# Mutating a minibinder against a four-helix bundle protein from Eubacteriales

Target sequence: MIGPIVEQSIEFGVDIVEYYKWLVYEKKEFVLSKQILRSGTSIGANVHEGNFAVSRNDFIYRMQIALKEASETEYWLIILAKTGFLPQNFHSLKNKCTSLKKMLISTLNTAKNKN

Starting binder, 88 residues: SDSEIIEEKFKEFLKALGDVDGKPDSPEFKKIAKKFREMLKELGVSEEDLKEFDEIIEKMKTDDKALKELVNWANRIAIKLAEREAKQ

Computed backbone of the complex, before any changes:
């Protein structure tokens, strides 16, 4: 069940890179833009590492980090939207982030109870 | 760099503010805000800019839009610090 998370987390990471570019080059926002870039692209990085996990515990660890990064990204999206940096595709970004969080929670629950 | 330090410390400050639901009265938040302010002073942020920070934090007690002022203030400080570094 990990394939859809891998694909969607990469798509989200690309969307975050585009949002970062808009924040920096159009809005001249240099502080939170760096934070959301790091957290938003780290989701897919950790999901990808989960594909190469050497144990069930290693897989769980990677998915837990990805979930933490998704939660942080959601926080930055909310702060940026509230502070004058609302992008036209905010609804799409927020929904994709929430969907990734839900998928990560489900994946973790399954991994912890897989027998 | 000084601008990178402020970026990371502002992240920590905003997370702490979220932990108290944007209520700057709590003893926990006051301690964090004091530490952040001391760090700003050590980085050479002007007394005028520190006064603006204090005023924004005070506004947060009664004005939801003070958060926008805080984020914009932090961006200005990061730009100022980056420009100072480039002239050295």
């Amino acid at each position: 069940m990990i394939g859809p998370i891998v694909e969607q987390s990469i798509e989200f990471g690309v969307d975050i890179v585009e949002y970062y570019k808009w924040l920096v080059y159009e809005k001249k926002e240099f502080v939170l833009s760096k934070q959301i870039l790091r957290s938003g692209t780290s989701i897919g990085a950790n999901v990808h590492e989960g594909n190469f996990a050497v144990s069930r515990n290693d897989f769980i660890y990677r998915m837990q980090i990805a979930l933490k990064e998704a939660s942080e990204t959601e926080y930055w999206l909310i702060i940026l939207a509230k502070t004058g940096f609302l992008p036209q595709n905010f609804h799409s970004l927020k929904n994709k982030c929430t969907s990734l969080k839900k998928m990560l929670i489900s994946t973790l629950n399954t991994a912890k109870n897989k027998n | 760099s000084d601008s990178e330090i402020i970026e990371e410390k502002f992240k920590e400050f905003l997370k702490a503010l979220g932990d108290v639901d944007g209520k700057p009265d709590s003893p926990e938040f006051k301690k964090i805000a004091k530490k952040f302010r001391e760090m700003l002073k050590e980085l050479g942020v002007s007394e005028e800019d520190l006064k603006e920070f204090d005023e924004i934090i005070e506004k947060m007690k009664t004005d939801d839009k003070a958060l926008k002022e805080l984020v914009n203030w932090a961006n200005r400080i990061a730009i100022k610090l980056a420009e100072r570094e480039a002239k050295q």

The site on the target combined a loop (K28, E29, F30), the helix following it (V31, L32, K34, Q35) and a second helical stretch running from E72 through Y75, W76 and I79 to T83, with F85 just beyond. The binder met this surface with helices 1 and 4. Nothing here was measured: every structure and every effect is a prediction.

Mutations always refer to the binder. Each mutant was made from, and compared with, the best design up to that point, called the working design.

## K31E/E38N

The predicted effect of K31E/E38N was neutral, and the starting binder remained the working design. Both positions lay in helix 2 and had no lasting contact with the target before or after. Binder K15 lost its packing against target W76, at no evident cost.

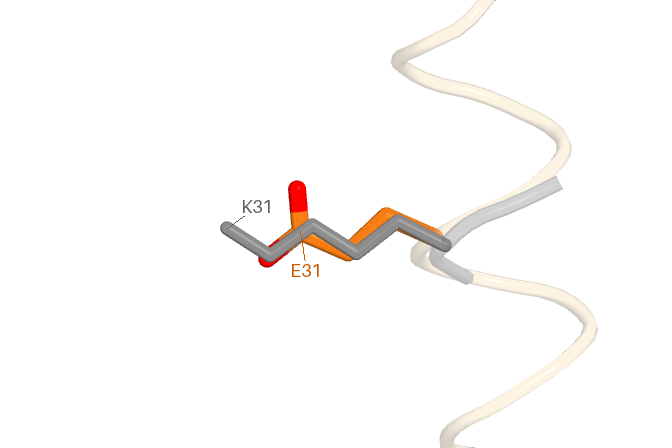
K31E, with no target residue near enough to draw; close-ups show old side chains in gray, new ones in orange and target residues in blue. The close-ups each come from a single predicted structure, whose polar contacts are dashed; the discussion ignores those that don't recur across predictions.

## E12D/D64E/N72D

E12D/D64E/N72D was a better predicted binder and became the working design. Positions 12 (helix 1) and 64 (helix 4) stayed clear of the target, while binder residue 72 only grazed target F85 in either form. Binder K11 no longer sat close to target R38. Less repulsion between these positive charges may have helped, but no single mutation could be credited.

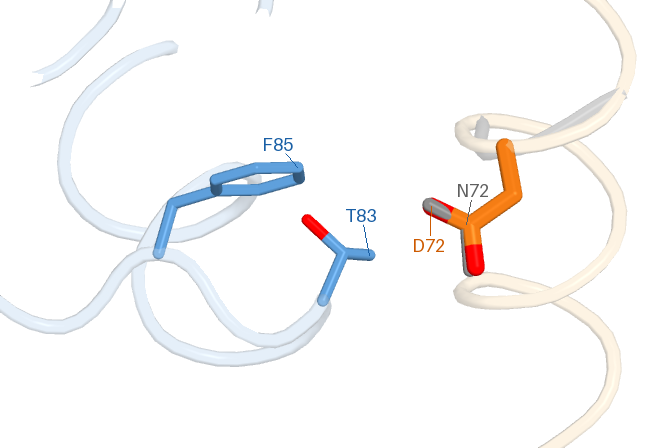
N72D beside target T83 and F85.

## L14Y/V71I

L14Y/V71I had a strongly negative predicted effect and was dropped. Binder L14 had rested against target L32 and W76, and binder V71 against L32 and T83. The mutant could not be placed reliably on the target. Both replacements were larger, so crowding around target L32 was a plausible cause.

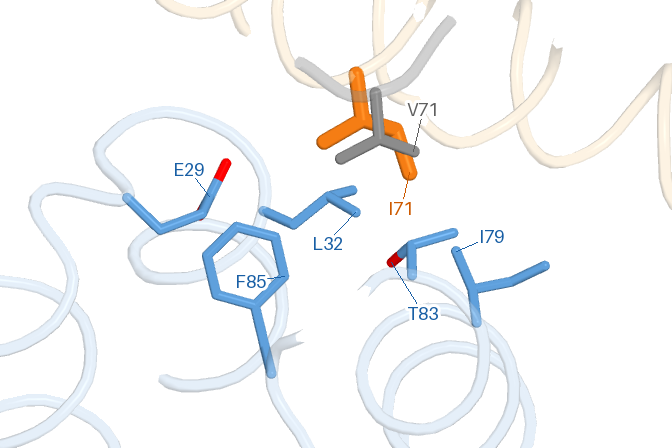
V71I among target E29, L32, I79, T83 and F85.

## E4D/G18A/D72N

A poorer predicted binder came from E4D/G18A/D72N, so the working design stood. In helix 1, position 4 remained out of contact, while the new methyl group of A18 met target Y75, which glycine had only brushed. Binder K15 lost its packing with target W76. Position 72, back to asparagine, still skimmed target F85. The added contact came with no net gain, and the cause of the loss was unclear.

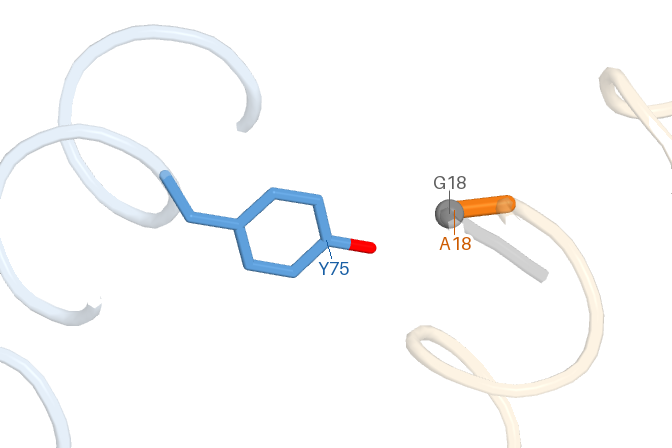
G18A next to target Y75.

## K11Y/N75Q

K11Y/N75Q was a much poorer predicted binder and was set aside. Binder K11 had lain against target Q35 and W76, and binder N75 had hydrogen-bonded to the backbone of target K28 and F30. No dependable complex emerged. The tyrosine ring may have been too bulky, or glutamine's extra carbon may have pushed its amide out of position.

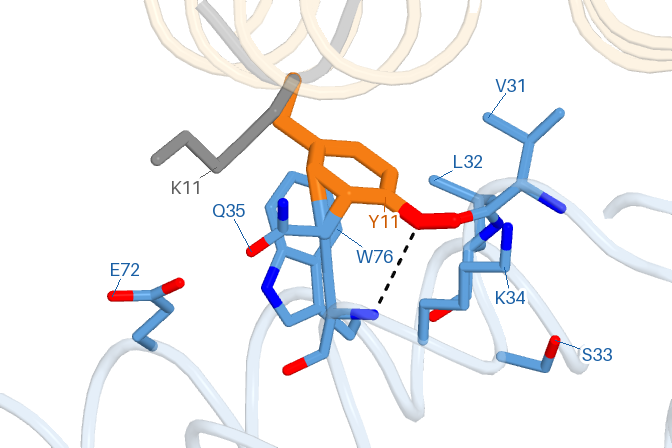
K11Y with target V31, L32, S33, K34, Q35, E72 and W76.

## E64R/A78G/I79R

The predicted effect of E64R/A78G/I79R, all in helix 4, was negative, and it was not kept. Position 64 stayed off the target, and G78 gave up alanine's faint contact with target V31. Binder I79 had covered target F30, whereas arginine merely grazed target K28. Binder N75 traded its K28 hydrogen bond for one to target E29 and also met V31. Uncovering the aromatic ring probably cost something, and glycine may have loosened the helix.

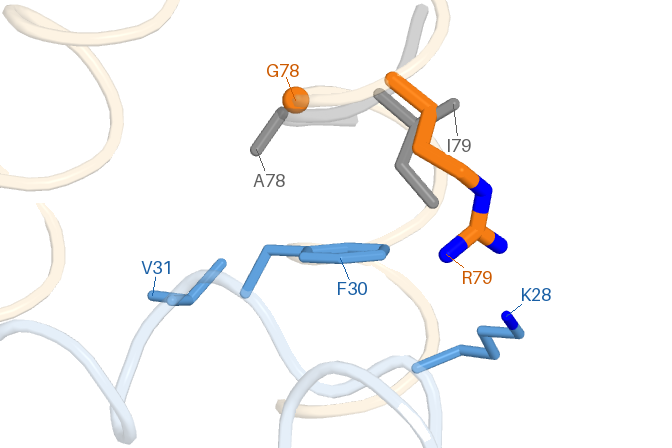
I79R and A78G near target K28, F30 and V31.

## K15H/K68F

For K15H/K68F the predicted effect was strongly negative, leaving the working design unchanged. Binder K15 had touched target W76 and formed a salt bridge with target E72. Histidine, shorter and mostly uncharged, lay against target Y75 and W76 without that bridge. Binder F68 kept lysine's contact with target T83 and added G84. The missing charge pair was a likely cause, though phenylalanine may have contributed.

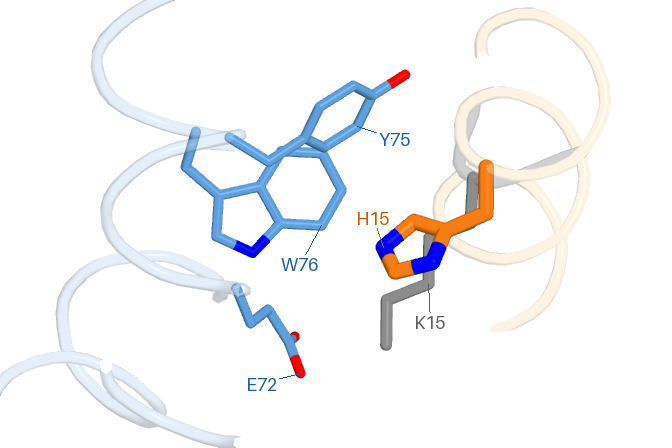
K15H with target E72, Y75 and W76.

## F10Y/E64M/K68L

F10Y/E64M/K68L gave a far poorer predicted binder and was discarded. Binder F10 had leaned on target L32 and binder K68 on T83, while position 64 had been out of contact. The mutant's placement was uncertain. A hydroxyl group beside nonpolar L32 could have been costly, as could the second replacement of K68 with a hydrophobic residue.

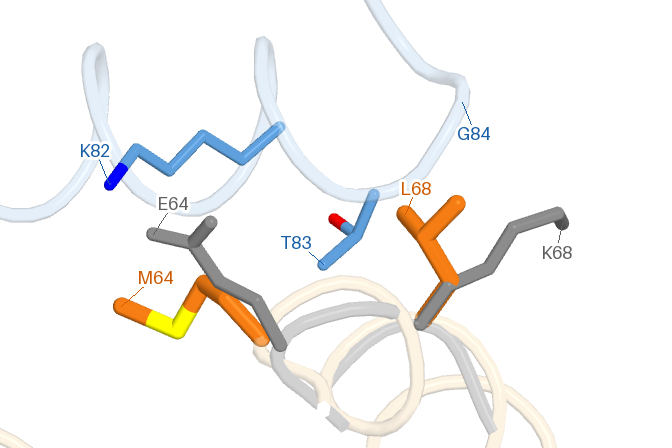
K68L and E64M, laid onto the earlier design's pose, with target K82, T83 and G84.

## K11G/D21A

With K11G/D21A the predicted effect was positive, and this mutant became the working design. Glycine kept only a trace of lysine's contact with target Q35 and W76, and loop position 21 stayed away from the target. Binder E7 gained a backbone hydrogen bond with target Q35. Removing the long side chain may have let helix 1 settle better, although the share due to D21A was unknown.

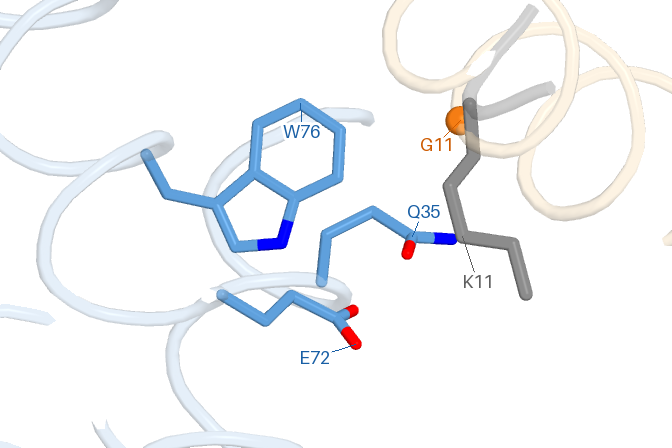
K11G facing target Q35, E72 and W76.

## K23D/A78N

K23D/A78N left predicted binding about the same and was not adopted. Loop position 23 had no partner on the target, while N78 made fuller contact with target V31 than alanine had. Binder N75 again exchanged its hydrogen bond to target K28 for one to E29, and nestled against E29 and V31. That exchange therefore did not seem harmful in itself.

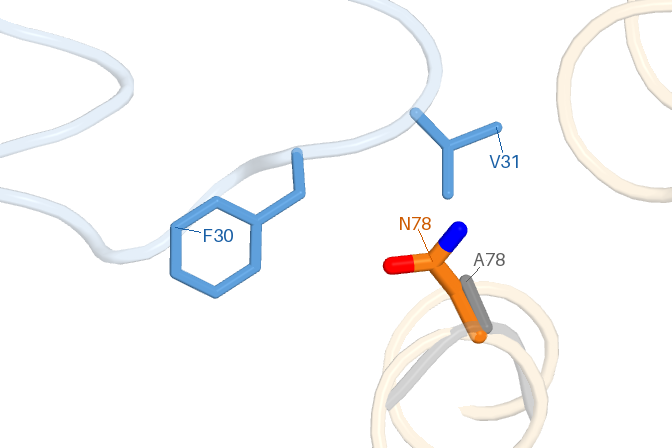
A78N beside target F30 and V31.

## E8K/L67F

The predicted effect of E8K/L67F was sharply negative, and the working design stayed. Position 8 only skimmed target Q35 with either charge. In helix 4, L67 had sat against target T83, but phenylalanine met target I79 instead. The ring may have fitted poorly, although the charge reversal could also have mattered.

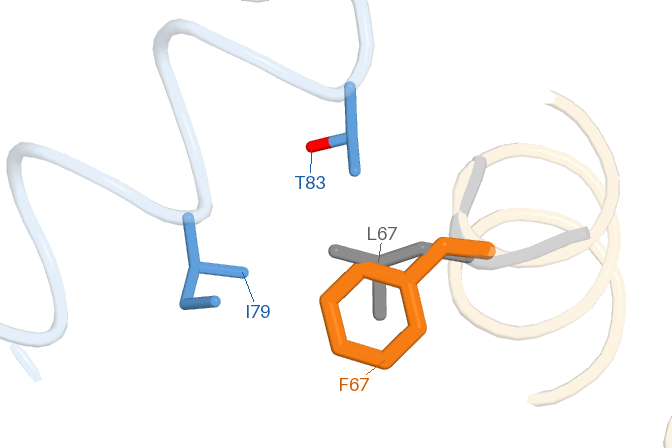
L67F near target I79 and T83.

## L14E/N75S

L14E/N75S was a far poorer predicted binder and went no further. No trustworthy arrangement with the target was found. Glutamate put a charge where leucine had met the nonpolar surfaces of target L32 and W76, and serine was probably too short to reproduce asparagine's hydrogen bonds to the target loop. Either might have sufficed.

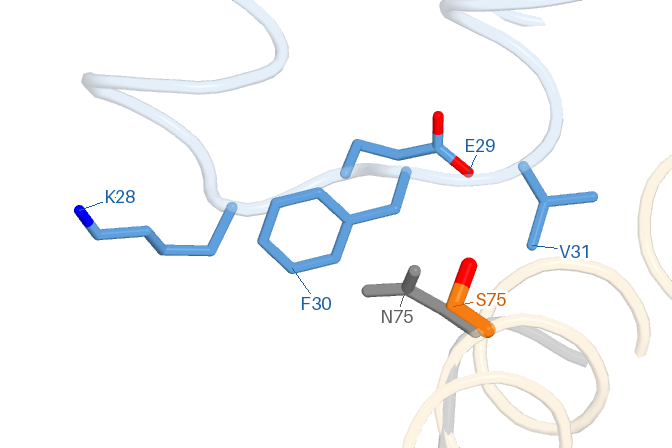
N75S, laid onto the earlier design's pose, with target K28, E29, F30 and V31.

## E7L/E8N/V71N

A large negative predicted effect ruled out E7L/E8N/V71N. Binder L7 touched target F30, V31 and K34 but lacked glutamate's salt bridge to K34 and backbone hydrogen bond with Q35. Binder N8 grazed K34 and Q35. Binder N71 hydrogen-bonded to target E29, as did N75, and kept L32 but lost T83. Binder F10 and L14 both left target L32, and L67 moved from T83 to K82. The new polar contacts apparently could not offset this disrupted packing.

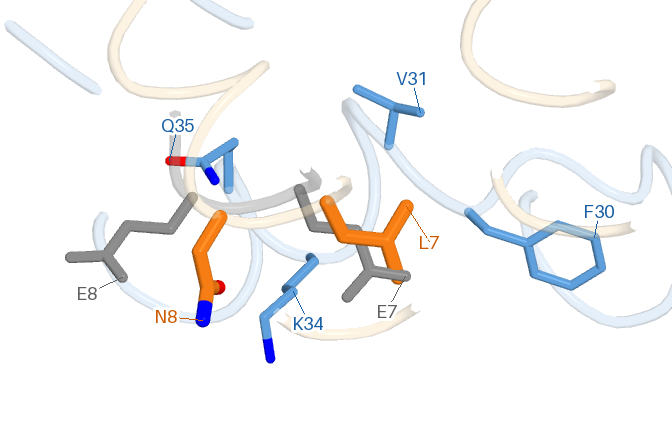
E7L and E8N with target F30, V31, K34 and Q35.

## E8D/R76K

E8D/R76K made no clear difference to predicted binding and was not carried forward. Both mutations preserved charge. Binder residue 8 still just brushed target Q35, and binder residue 76, in helix 4, still had no stable partner.

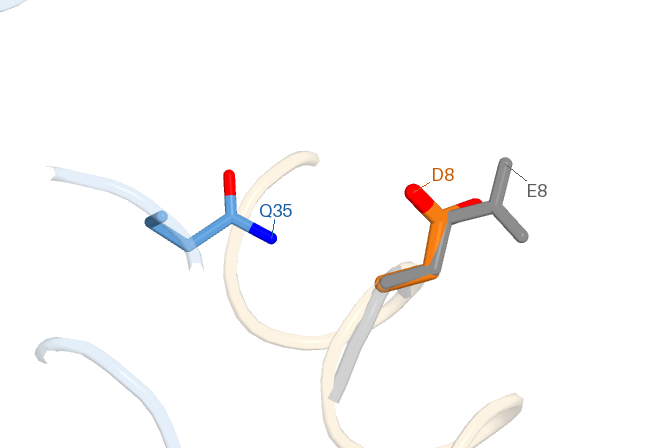
E8D beside target Q35.

## E7R/D72E/A78K

E7R/D72E/A78K came out as a much poorer predicted binder and was rejected. Binder R7 retained the contacts with target V31, K34 and Q35, but a positive charge now faced K34 in place of the salt bridge, a probable penalty. Binder residue 72 lost its faint touch on target F85. Binder K78 lay against target F30 and V31, while N75 shifted from K28 to E29 and V31.

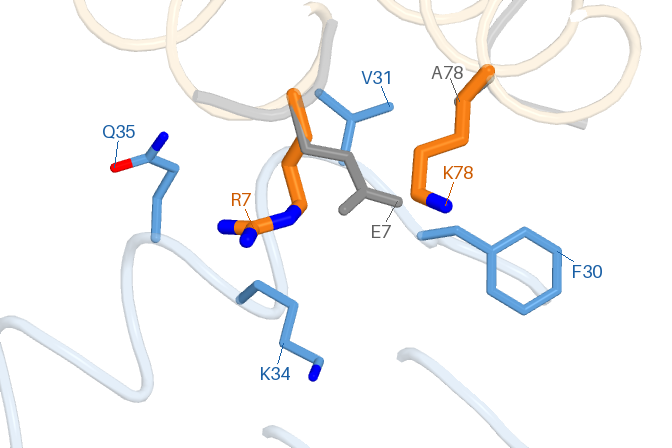
E7R and A78K with target F30, V31, K34 and Q35.

## K15E/N75V

The predicted effect of K15E/N75V was heavily negative, so the working design was retained. The mutant had no convincing position on the target. Glutamate at 15 would be expected to repel target E72, lysine's former partner, and valine's side chain could not hydrogen-bond to the backbone of target K28 or F30.

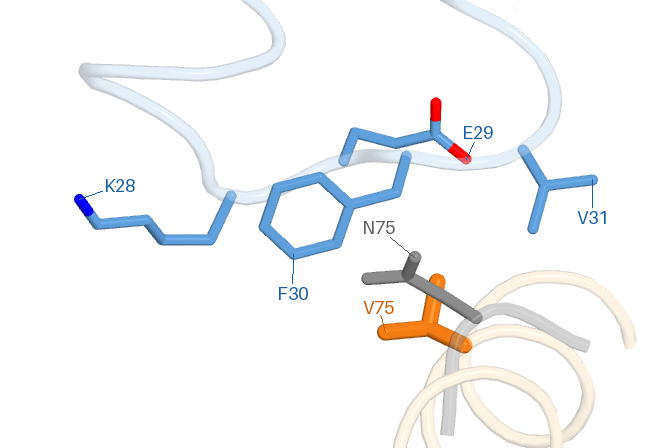
N75V, laid onto the earlier design's pose, with target K28, E29, F30 and V31.

## E7F/L14V

E7F/L14V yielded a much poorer predicted binder and was not kept. Binder F7 preserved the contacts with target V31, K34 and Q35 but could form no salt bridge. Binder V14 kept the backbone hydrogen bond with target Y75 and touched Y75, W76 and I79, yet no longer reached L32. Binder G18 gained a backbone hydrogen bond with target Y75, and binder N75 switched from K28 to E29. These gains seemed poor substitutes for the lost charge pair and leucine contact.

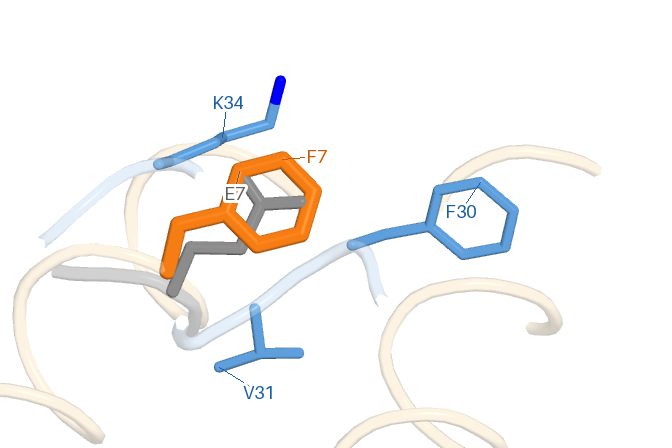
E7F against target F30, V31 and K34.

## E7M/N75Y

For E7M/N75Y the predicted effect was strongly negative, and the working design held. The complex could not be modelled with confidence. Methionine lacked the charge to pair with target K34, and tyrosine was probably too large for the place where asparagine had bonded to the target loop.

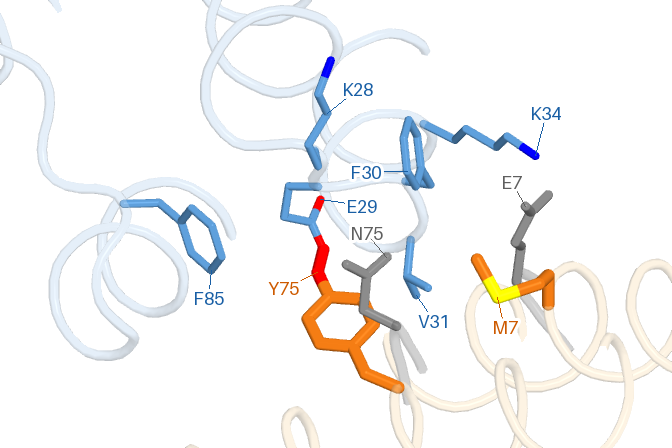
N75Y and E7M with target K28, E29, F30, V31, K34 and F85.

## D19A/D25Y/E85D

The predicted effect of D19A/D25Y/E85D was negligible, and it was not adopted. These binder positions, in helix 1, a loop and helix 4 respectively, had no persistent target contact before or after.

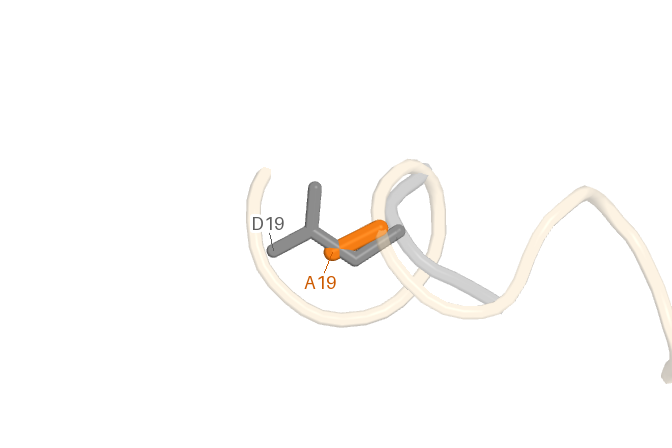
D19A, with no target residue near enough to draw.

## The final design

The best design overall carried K11G/E12D/D21A/D64E/N72D and was a far better predicted binder than the start, with a confidently modelled interface.

Final sequence: SDSEIIEEKFGDFLKALGDVAGKPDSPEFKKIAKKFREMLKELGVSEEDLKEFDEIIEKMKTDEKALKELVDWANRIAIKLAEREAKQ

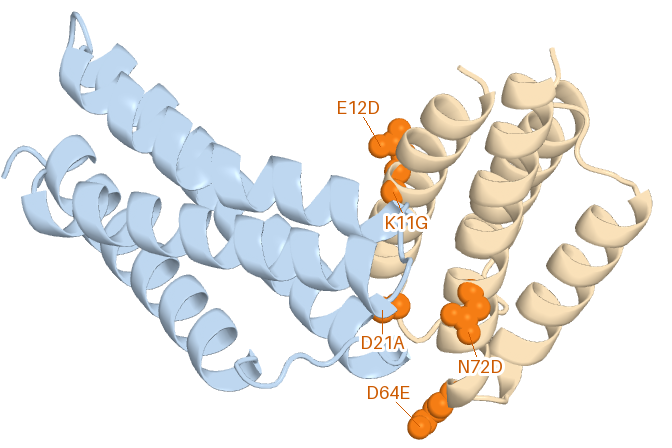
The whole final complex, with the target pale blue, the binder pale orange and side chains that differ from the start as orange spheres.

## What the predictions favored

Because mutations came in groups, these preferences were inferences. The predictions favored a hydrophobic center, with binder F10, L14 and V71 gathered on target L32 and L14 also meeting W76. Binder L67 and K68 lay against target T83, and binder I79 covered F30. Mutants that changed the size or polarity of these side chains all fared worse.

Around that center, they favored an acid at binder position 7 for target K34, a lysine at 15 for target E72, and asparagine at 75 for the backbone of the target's K28–F30 loop. Every mutant that replaced N75 lost a reliable placement. Position 11 appeared to need no side chain at all.

The predictions argued against removing or reversing either salt bridge, crowding target L32 and putting polar groups into the hydrophobic center. They gave extra contacts no automatic reward, and were most tolerant of changes away from the interface.